# Side-chain replacements in a minibinder against a halobacterial HTH protein

The target is an HTH iclR-type domain-containing protein from Halobacteria.

Target sequence: MTHRSAKIAAKAVEMSLRGEEFTVSDLARDESDPPSRQTIYRILDQLREDDWLVCEGDTWKPFVKPRMLADVDDDNDDTGRSIDLDW

Starting binder sequence: SEEEEAFSEEEIEELLKEMEEMIEKLRKSNKEYYARALKFLVEQFKENKDDEEMREIIYFTLIAFREIIIEVLKKEQ

This is the structural model for those sequences.
């Protein structure tokens, strides 16, 4: 995998961990030298197969892996109150 | 810049050590979500030993988070 492709993949993972949805255009827009759209779709499809992402139409969304982290924090919006009761 | 492969075993060990230190700092700074996300990424890196593409993706993800976390921890000083 080229460094340009790995950086796009890393951005997709980062956005999914933040609970953000995105399109291929969103990923490519911030890069000065992005890989081709076909390459980006291949990367995202690999992440989908590894349970990082799900695709609905043109929008890529966080899936099981990043959602596990978000769901844990959604019930406890403050730190330290019930931080390890359910874990 | 890369000399050959994406990263060596030594680079991996150094990165993992740094991540462990950051996880502890994040927990002490009450940034539990960031600490958990970082720990999860480290675990995914270790579990994908046979998938070089995923290991490279996770490696660069850790580097990107390192930059964000450094800025977050600076504000705690």
């Amino acid at each position: 995998m080229t460094h340009r492709s790995a950086k796009i993949a890393a951005k997709a993972v980062e956005m999914s961990l933040r609970g953000e949805e995105f399109t291929v255009s969103d990923l490519a827009r911030d890069e000065s030298d992005p890989p081709s759209r076909q390459t980006i779709y291949r990367i995202l499809d690999q992440l989908r197969e590894d349970d990082w992402l799900v695709c609905e139409g043109d929008t890529w969304k966080p899936f099981v892996k990043p959602r596990m982290l978000a769901d844990v924090d959604d019930d406890n919006d403050d730190t330290g109150r019930s931080i390890d009761l359910d874990w | 810049s890369e000399e050959e492969e994406a990263f060596s075993e030594e680079e991996i060990e150094e990165l993992l050590k740094e991540m462990e230190e950051m996880i502890e700092k994040l927990r002490k700074s009450n940034k539990e979500y960031y600490a958990r996300a970082l720990k999860f990424l480290v675990e995914q890196f270790k579990e994908n030993k046979d998938d070089e593409e995923m290991r490279e993706i996770i490696y660069f993800t850790l580097i990107a988070f390192r930059e964000i976390i450094i800025e977050v921890l600076k504000k705690e000083q």

All structures and binding effects described here are predicted by computation, and none has been measured in the laboratory.

## Trial 1

E32→R/Y33→R/K39→E/V42→I, all in the binder's second helix, is favored by the calculation and becomes the parent sequence. Y33 lies against target L69 and D73 and hydrogen-bonds to the backbone of target L17; R33 instead rests on target L85 and W87. R32 grazes target D77, whereas E32 has no lasting partner. Positions 39 and 42 stay clear of the target. Added positive charge plausibly suits the target's aspartate-rich tail, although no single replacement can be credited.

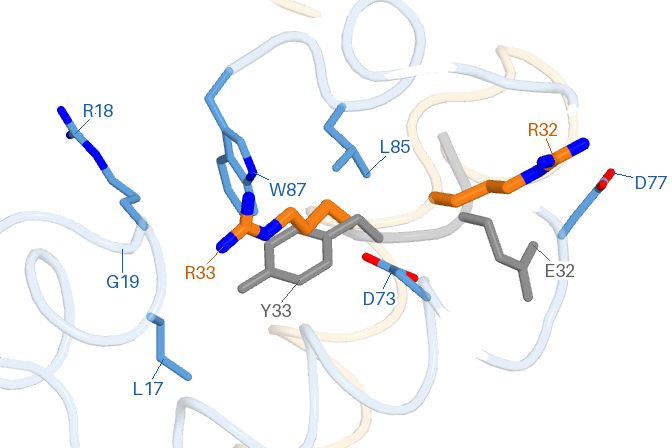
Y33→R and E32→R near target L17, D73, D77, L85 and W87, with old side chains gray, new ones orange and target residues blue. Dashes in these pictures mark polar contacts in a single prediction; only those that persist from model to model count as bonds in the text.

## Trial 2

A6→V/Q44→M is disfavored, and the parent sequence stays. Q44, in the second helix, lies against target W52 and hydrogen-bonds to target K65. Methionine cannot make a comparable bond and moves to target Q46, L47 and D50. In the binder's opening loop, V6 loses alanine's contact with target H3. The binder settles differently, gaining some contacts through R32 and R33 but losing that of L41 with target L17.

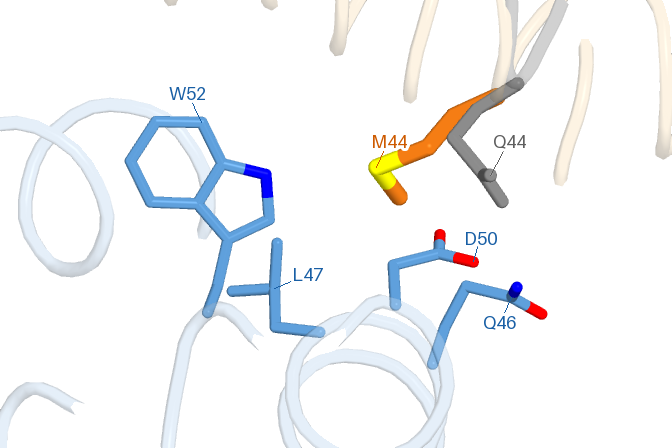
Q44→M beside target Q46, L47, D50 and W52, with the old binder superposed on the new pose.

## Trial 3

The calculation strongly disfavors E5→N/M54→P. Loop position 5 makes no sustained contact in either form. In the third helix, M54 rests on target W52, while P54 meets target Q46. The binder repositions, and neighboring E53 loses its hydrogen bond to that glutamine. Proline lacks a backbone amide hydrogen and may disturb the helix here.

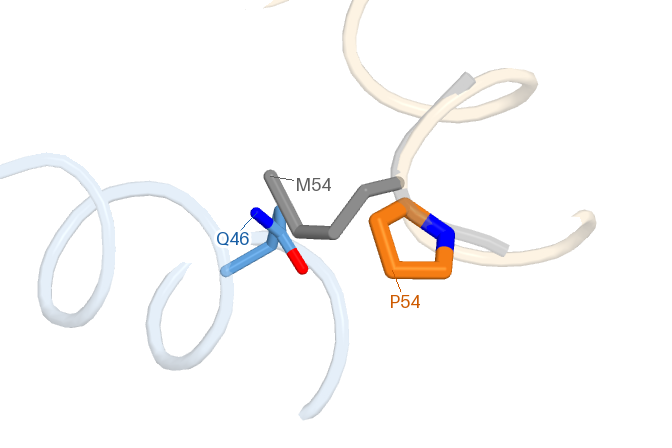
M54→P near target Q46, with the old binder superposed on the new pose.

## Trial 4

E5→Y/Y34→T/I57→F/F60→N is strongly disfavored. In the parent sequence, E5 is free of the target and Y34 touches target W87. On the third helix, I57 covers target M1 and A9, and F60 covers target H3, A6 and K7. The variant yields no reliable complex, so its contacts are unknown. Crowding at 57 and lost nonpolar surface at 34 and 60 are all possible causes.

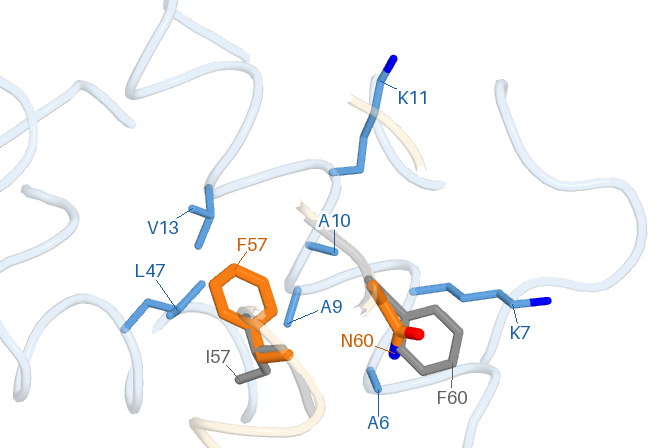
I57→F and F60→N near target A6, K7, A9 and A10, with the variant placed on the earlier pose.

## Trial 5

F40→Y/T61→W is also strongly disfavored. Binder F40, in the second helix, sits among target W52, K65 and L69, while T61, in the third, fits against target A10 and V13. No dependable binding arrangement emerges for the variant. Tyrosine may push a hydroxyl into largely nonpolar surroundings, and tryptophan may be too large for threonine's space.

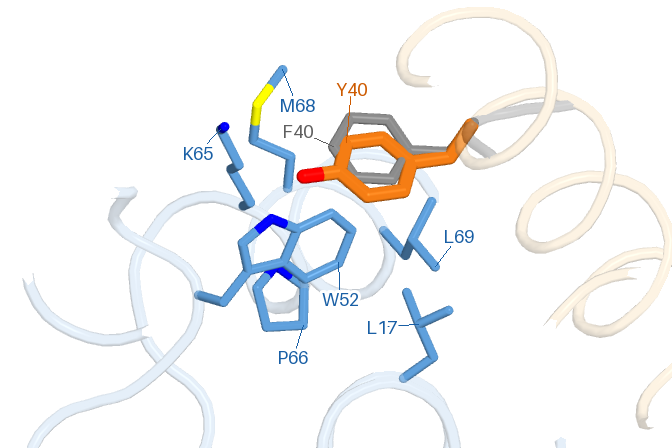
F40→Y among target W52, K65, M68 and L69, with the variant placed on the earlier pose.

## Trial 6

For Y34→M/Q44→W, the calculation is strongly unfavorable. These second-helix replacements remove the ring that meets target W87 and the amide that hydrogen-bonds to target K65. The variant cannot be placed with confidence. As in trial 2, losing glutamine's polar tip may matter, but both trials carry another replacement.

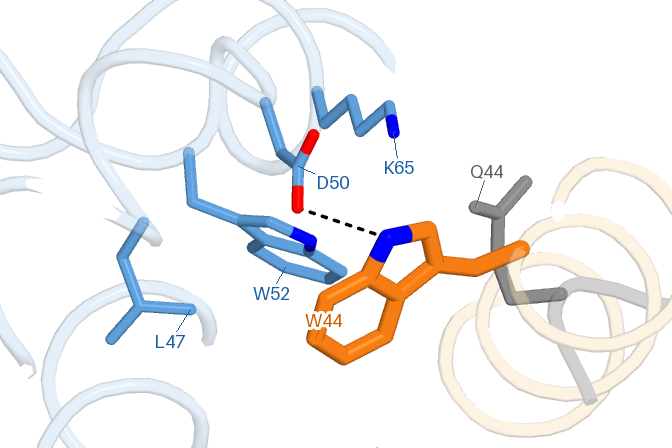
Q44→W beside target L47, D50, W52 and K65.

## Trial 7

A6→L/F65→M is strongly favored and becomes the parent sequence. Binder A6 reaches only target H3, whereas leucine spans target M1, T2 and H3, and nearby binder E3 gains a hydrogen bond to the backbone of M1. On the third helix, F65 lies against target E14, L17 and W87, but M65 merely brushes E14. Elsewhere, binder R33 gains target L69 and V72, while F40 loses L69. Leucine's hold on the target's N-terminus is an attractive explanation, though removing the ring at 65 may also help.

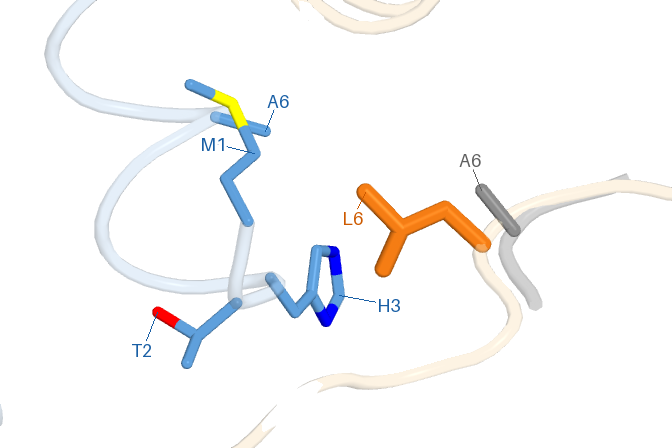
A6→L beside target M1, T2, H3 and A6.

## Trial 8

The calculation strongly disfavors R33→A/M65→E. In the parent sequence, R33 lies along target L69 and V72 and hydrogen-bonds to the backbone of target L17, while its own backbone bonds to target D74. Alanine has neither the reach nor the polar tip. Binder E65 would bring negative charge near target E14. Either could explain why no credible complex is found.

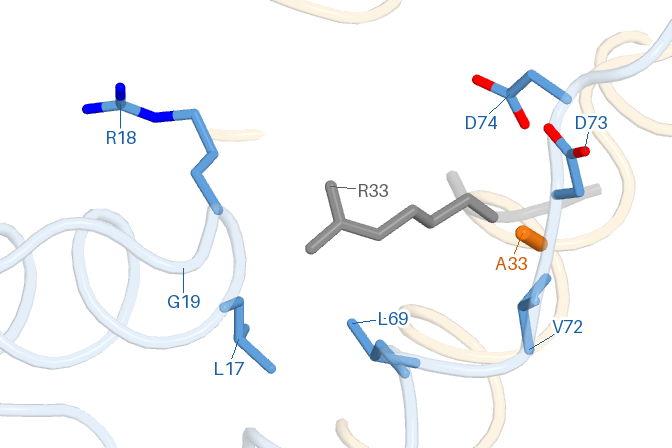
R33→A near target L17, L69, V72 and D74, with the variant placed on the earlier pose.

## Trial 9

L6→I/N30→Q is strongly disfavored. I6 retains target H3 but releases M1 and T2, and binder E3 loses its hydrogen bond to M1. Binder E53 also loses a salt bridge with target R42. In the loop before the second helix, N30 skims target D74, D75, N76 and D78, while Q30 only grazes G80. Isoleucine, like valine in trial 2, branches close to the backbone, suggesting that shape matters at position 6 as well as hydrophobicity.

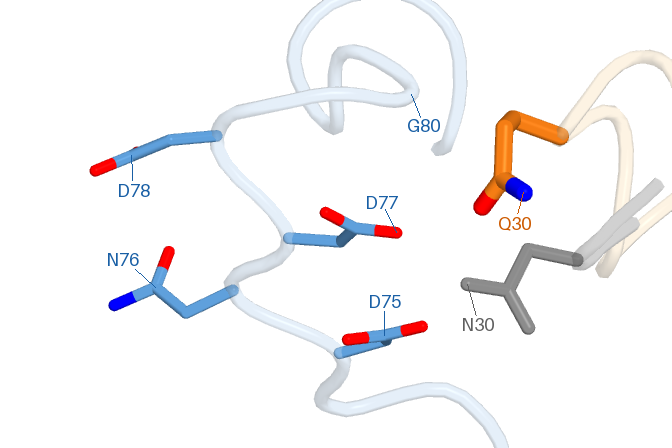
N30→Q near target D75, N76, D78 and G80.

## Trial 10

With F40→M/F60→D, the result is strongly disfavored. Binder F40 nestles against target W52, K65 and M68, and F60 against target H3 and A6. The variant has no trustworthy bound structure. Methionine trades a flat ring for a flexible chain, and aspartate puts charge against a partly nonpolar surface, so both patches may suffer.

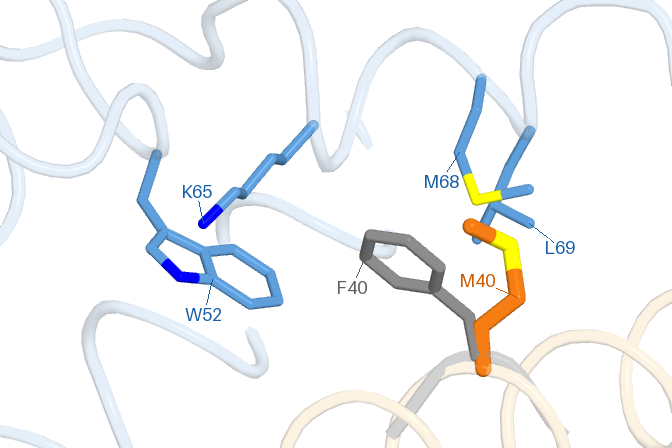
F40→M among target W52, K65, M68 and L69, with the variant placed on the earlier pose.

## Trial 11

S29→G/N30→S is disfavored by the calculation. Position 29, ending the first helix, has no regular target partner before or after. S30 gives up asparagine's light contacts with the acidic tail, and binder R33 loses target L69 and V72. Glycine may loosen the helix end and so unsettle R33, although serine could equally be responsible.

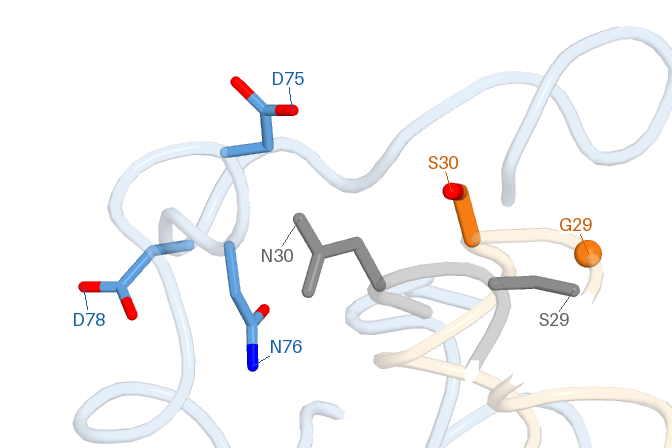
N30→S and S29→G near target D75, N76 and D78.

## Trial 12

S29→Q/R32→K is neither favored nor disfavored, and the parent sequence is kept. Position 29 remains away from the target. The backbone of R32 hydrogen-bonds to target D74, whereas K32 only skims target V72 and D73; binder A37 gains target L69. Keeping a positive charge beside the acidic tail may be sufficient here.

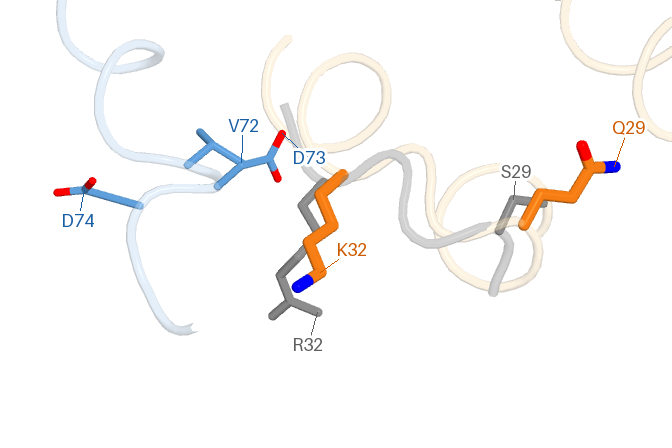
R32→K and S29→Q near target V72, D73 and D74.

## Trial 13

The calculation strongly disfavors F40→M/E76→Q. Binder F40 rests on target W52, K65 and M68, and E76, at the end of the third helix, forms a salt bridge with target R81 that neutral glutamine cannot reproduce. No convincing complex results. Sharing this outcome with trial 10 casts suspicion on methionine at 40, though the lost charge could contribute.

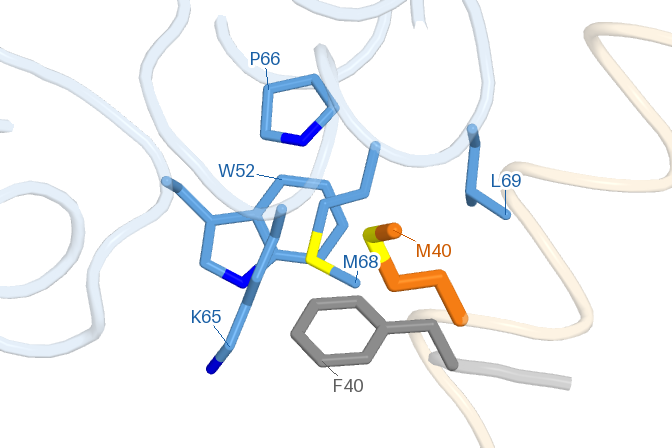
F40→M beside target W52, K65, P66, M68 and L69.

## Trial 14

E2→D/R33→K/M54→L/F60→Y is strongly disfavored. Binder K33 abandons arginine's partners, target L17, L69, V72 and D74, for L85 and W87. D2 loses a faint contact with target M1, L54 trades packing against target L47 for a light touch on W52, and Y60 keeps target A6 but loses H3. The binder sits differently, and L6 leaves the target's N-terminus. These individually conservative replacements together appear to loosen both ends of the interface.

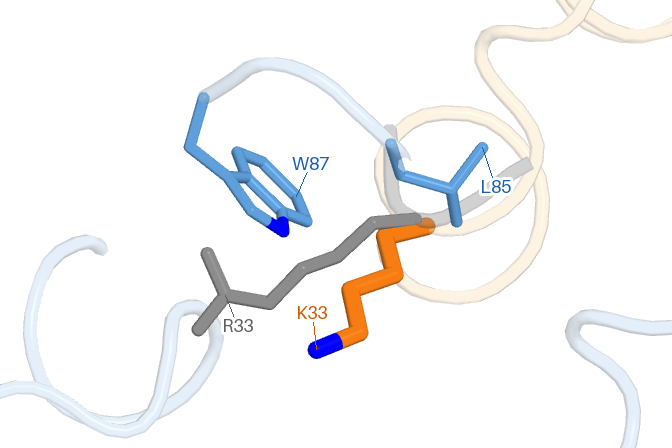
R33→K near target L85 and W87, with the old binder superposed on the new pose.

## Trial 15

R32→Q/I57→V proves strongly disfavored. Q32 loses the positive charge and the backbone bond to target D74, and just reaches D77. V57 still touches target M1 and A9, yet binder L6 loses target M1 and T2, and E3 loses its hydrogen bond. The smaller valine may support M1 less well. The contrast with lysine in trial 12 also points to charge at 32.

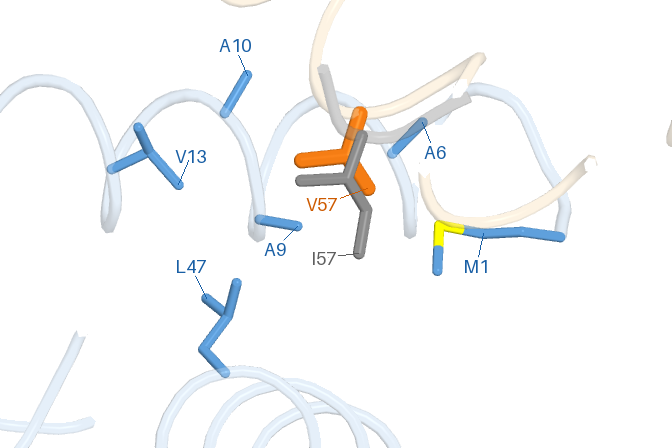
I57→V among target M1, A6, A9, V13 and L47.

## Trial 16

I12→V/N30→G is favored by the calculation and becomes the parent sequence. Position 12, in the first helix, stays off the interface. G30 exchanges asparagine's glancing contacts for a backbone-to-backbone hydrogen bond with target D75. Glycine may permit a loop shape or close approach that glutamine and serine do not, although an indirect effect of V12 remains possible.

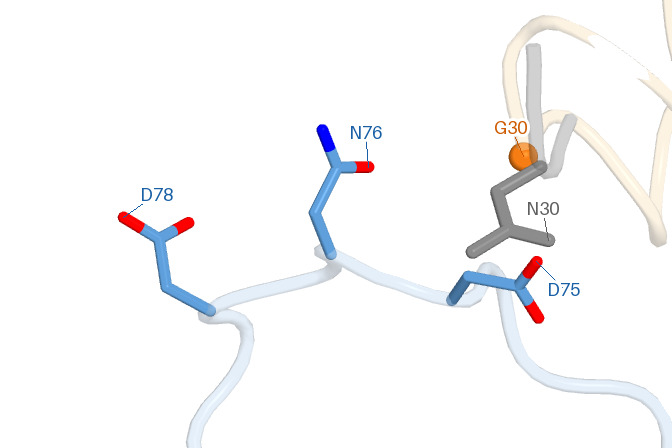
N30→G near target D75, N76 and D78.

## Trial 17

The calculation strongly disfavors F40→W/D51→Q. Binder W40 keeps target W52 and K65 but exchanges M68 for L69, while loop residue Q51 loses aspartate's slight contact with target Q46. The binder moves: R33 gains target A70, but L6 releases target M1 and T2, and G30 loses its bond to D75. The larger ring may lever the binder away from these outlying contacts.

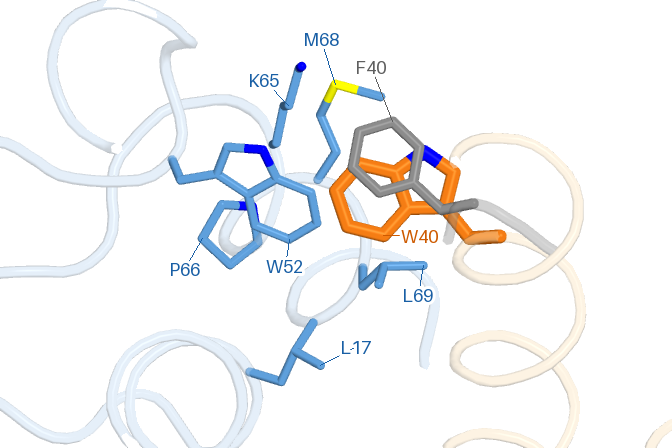
F40→W among target L17, W52, K65, M68 and L69.

## Trial 18

N48→W/F60→V is strongly disfavored, with no reliable complex to inspect. Binder N48, in the second helix, has no persistent target contact, while F60 covers target H3 and A6. Valine is nonpolar but probably too short to replace that ring. Tryptophan at 48 could cause trouble of its own.

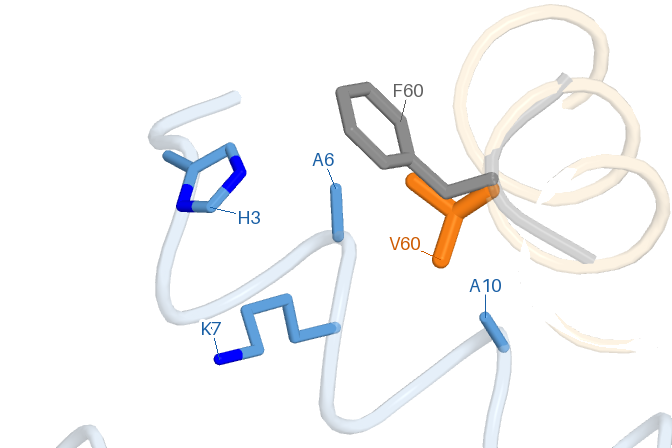
F60→V near target H3, A6, K7 and A10, with the variant placed on the earlier pose.

## What the predictions favor

The best design comes from trial 16 and carries A6→L/I12→V/N30→G/E32→R/Y33→R/K39→E/V42→I/F65→M. It is strongly favored over the starting binder, and its interface is modelled with confidence.

Final binder sequence: SEEEELFSEEEVEELLKEMEEMIEKLRKSGKRRYARALEFLIEQFKENKDDEEMREIIYFTLIAMREIIIEVLKKEQ

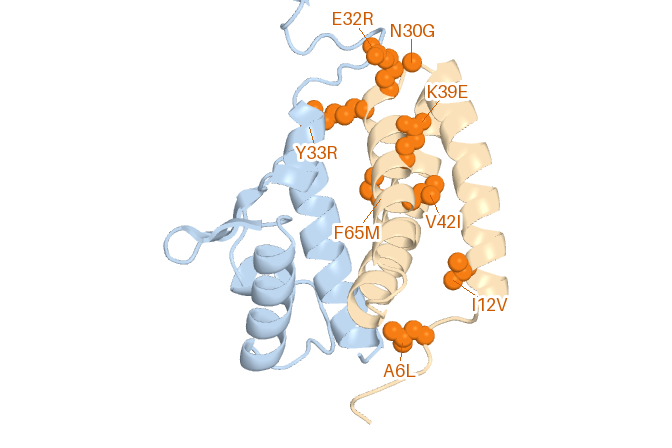
The whole final complex, with the target pale blue, the binder pale orange and side chains that differ from the start as orange spheres.

Because every trial combines replacements, the preferences at single positions are inferences. At the target's N-terminus, the predictions favor leucine at binder position 6, supported by backbone-directed hydrogen bonds from binder E3, E4 and E56. Along the target's first helix, they favor closely fitted side chains: I57 against M1 and A9, F60 against H3 and A6, and a small T61 against A10 and V13. Binder E53 adds a salt bridge to target R42.

Around target W52, K65 and M68, the preferred pair is phenylalanine at binder 40 and a hydrogen-bonding glutamine at 44, with binder L41 and M54 covering target L17 and L47 nearby. Toward the acidic tail, the predictions favor glycine at 30, a positive side chain at 32 and arginine at 33, whose long chain lies on target L69 and V72.

The calculations argue against valine or isoleucine at binder 6, any tested substitute for F40, Q44, I57 or F60, proline at 54, great bulk at 61, and negative charge at 65 beside target E14.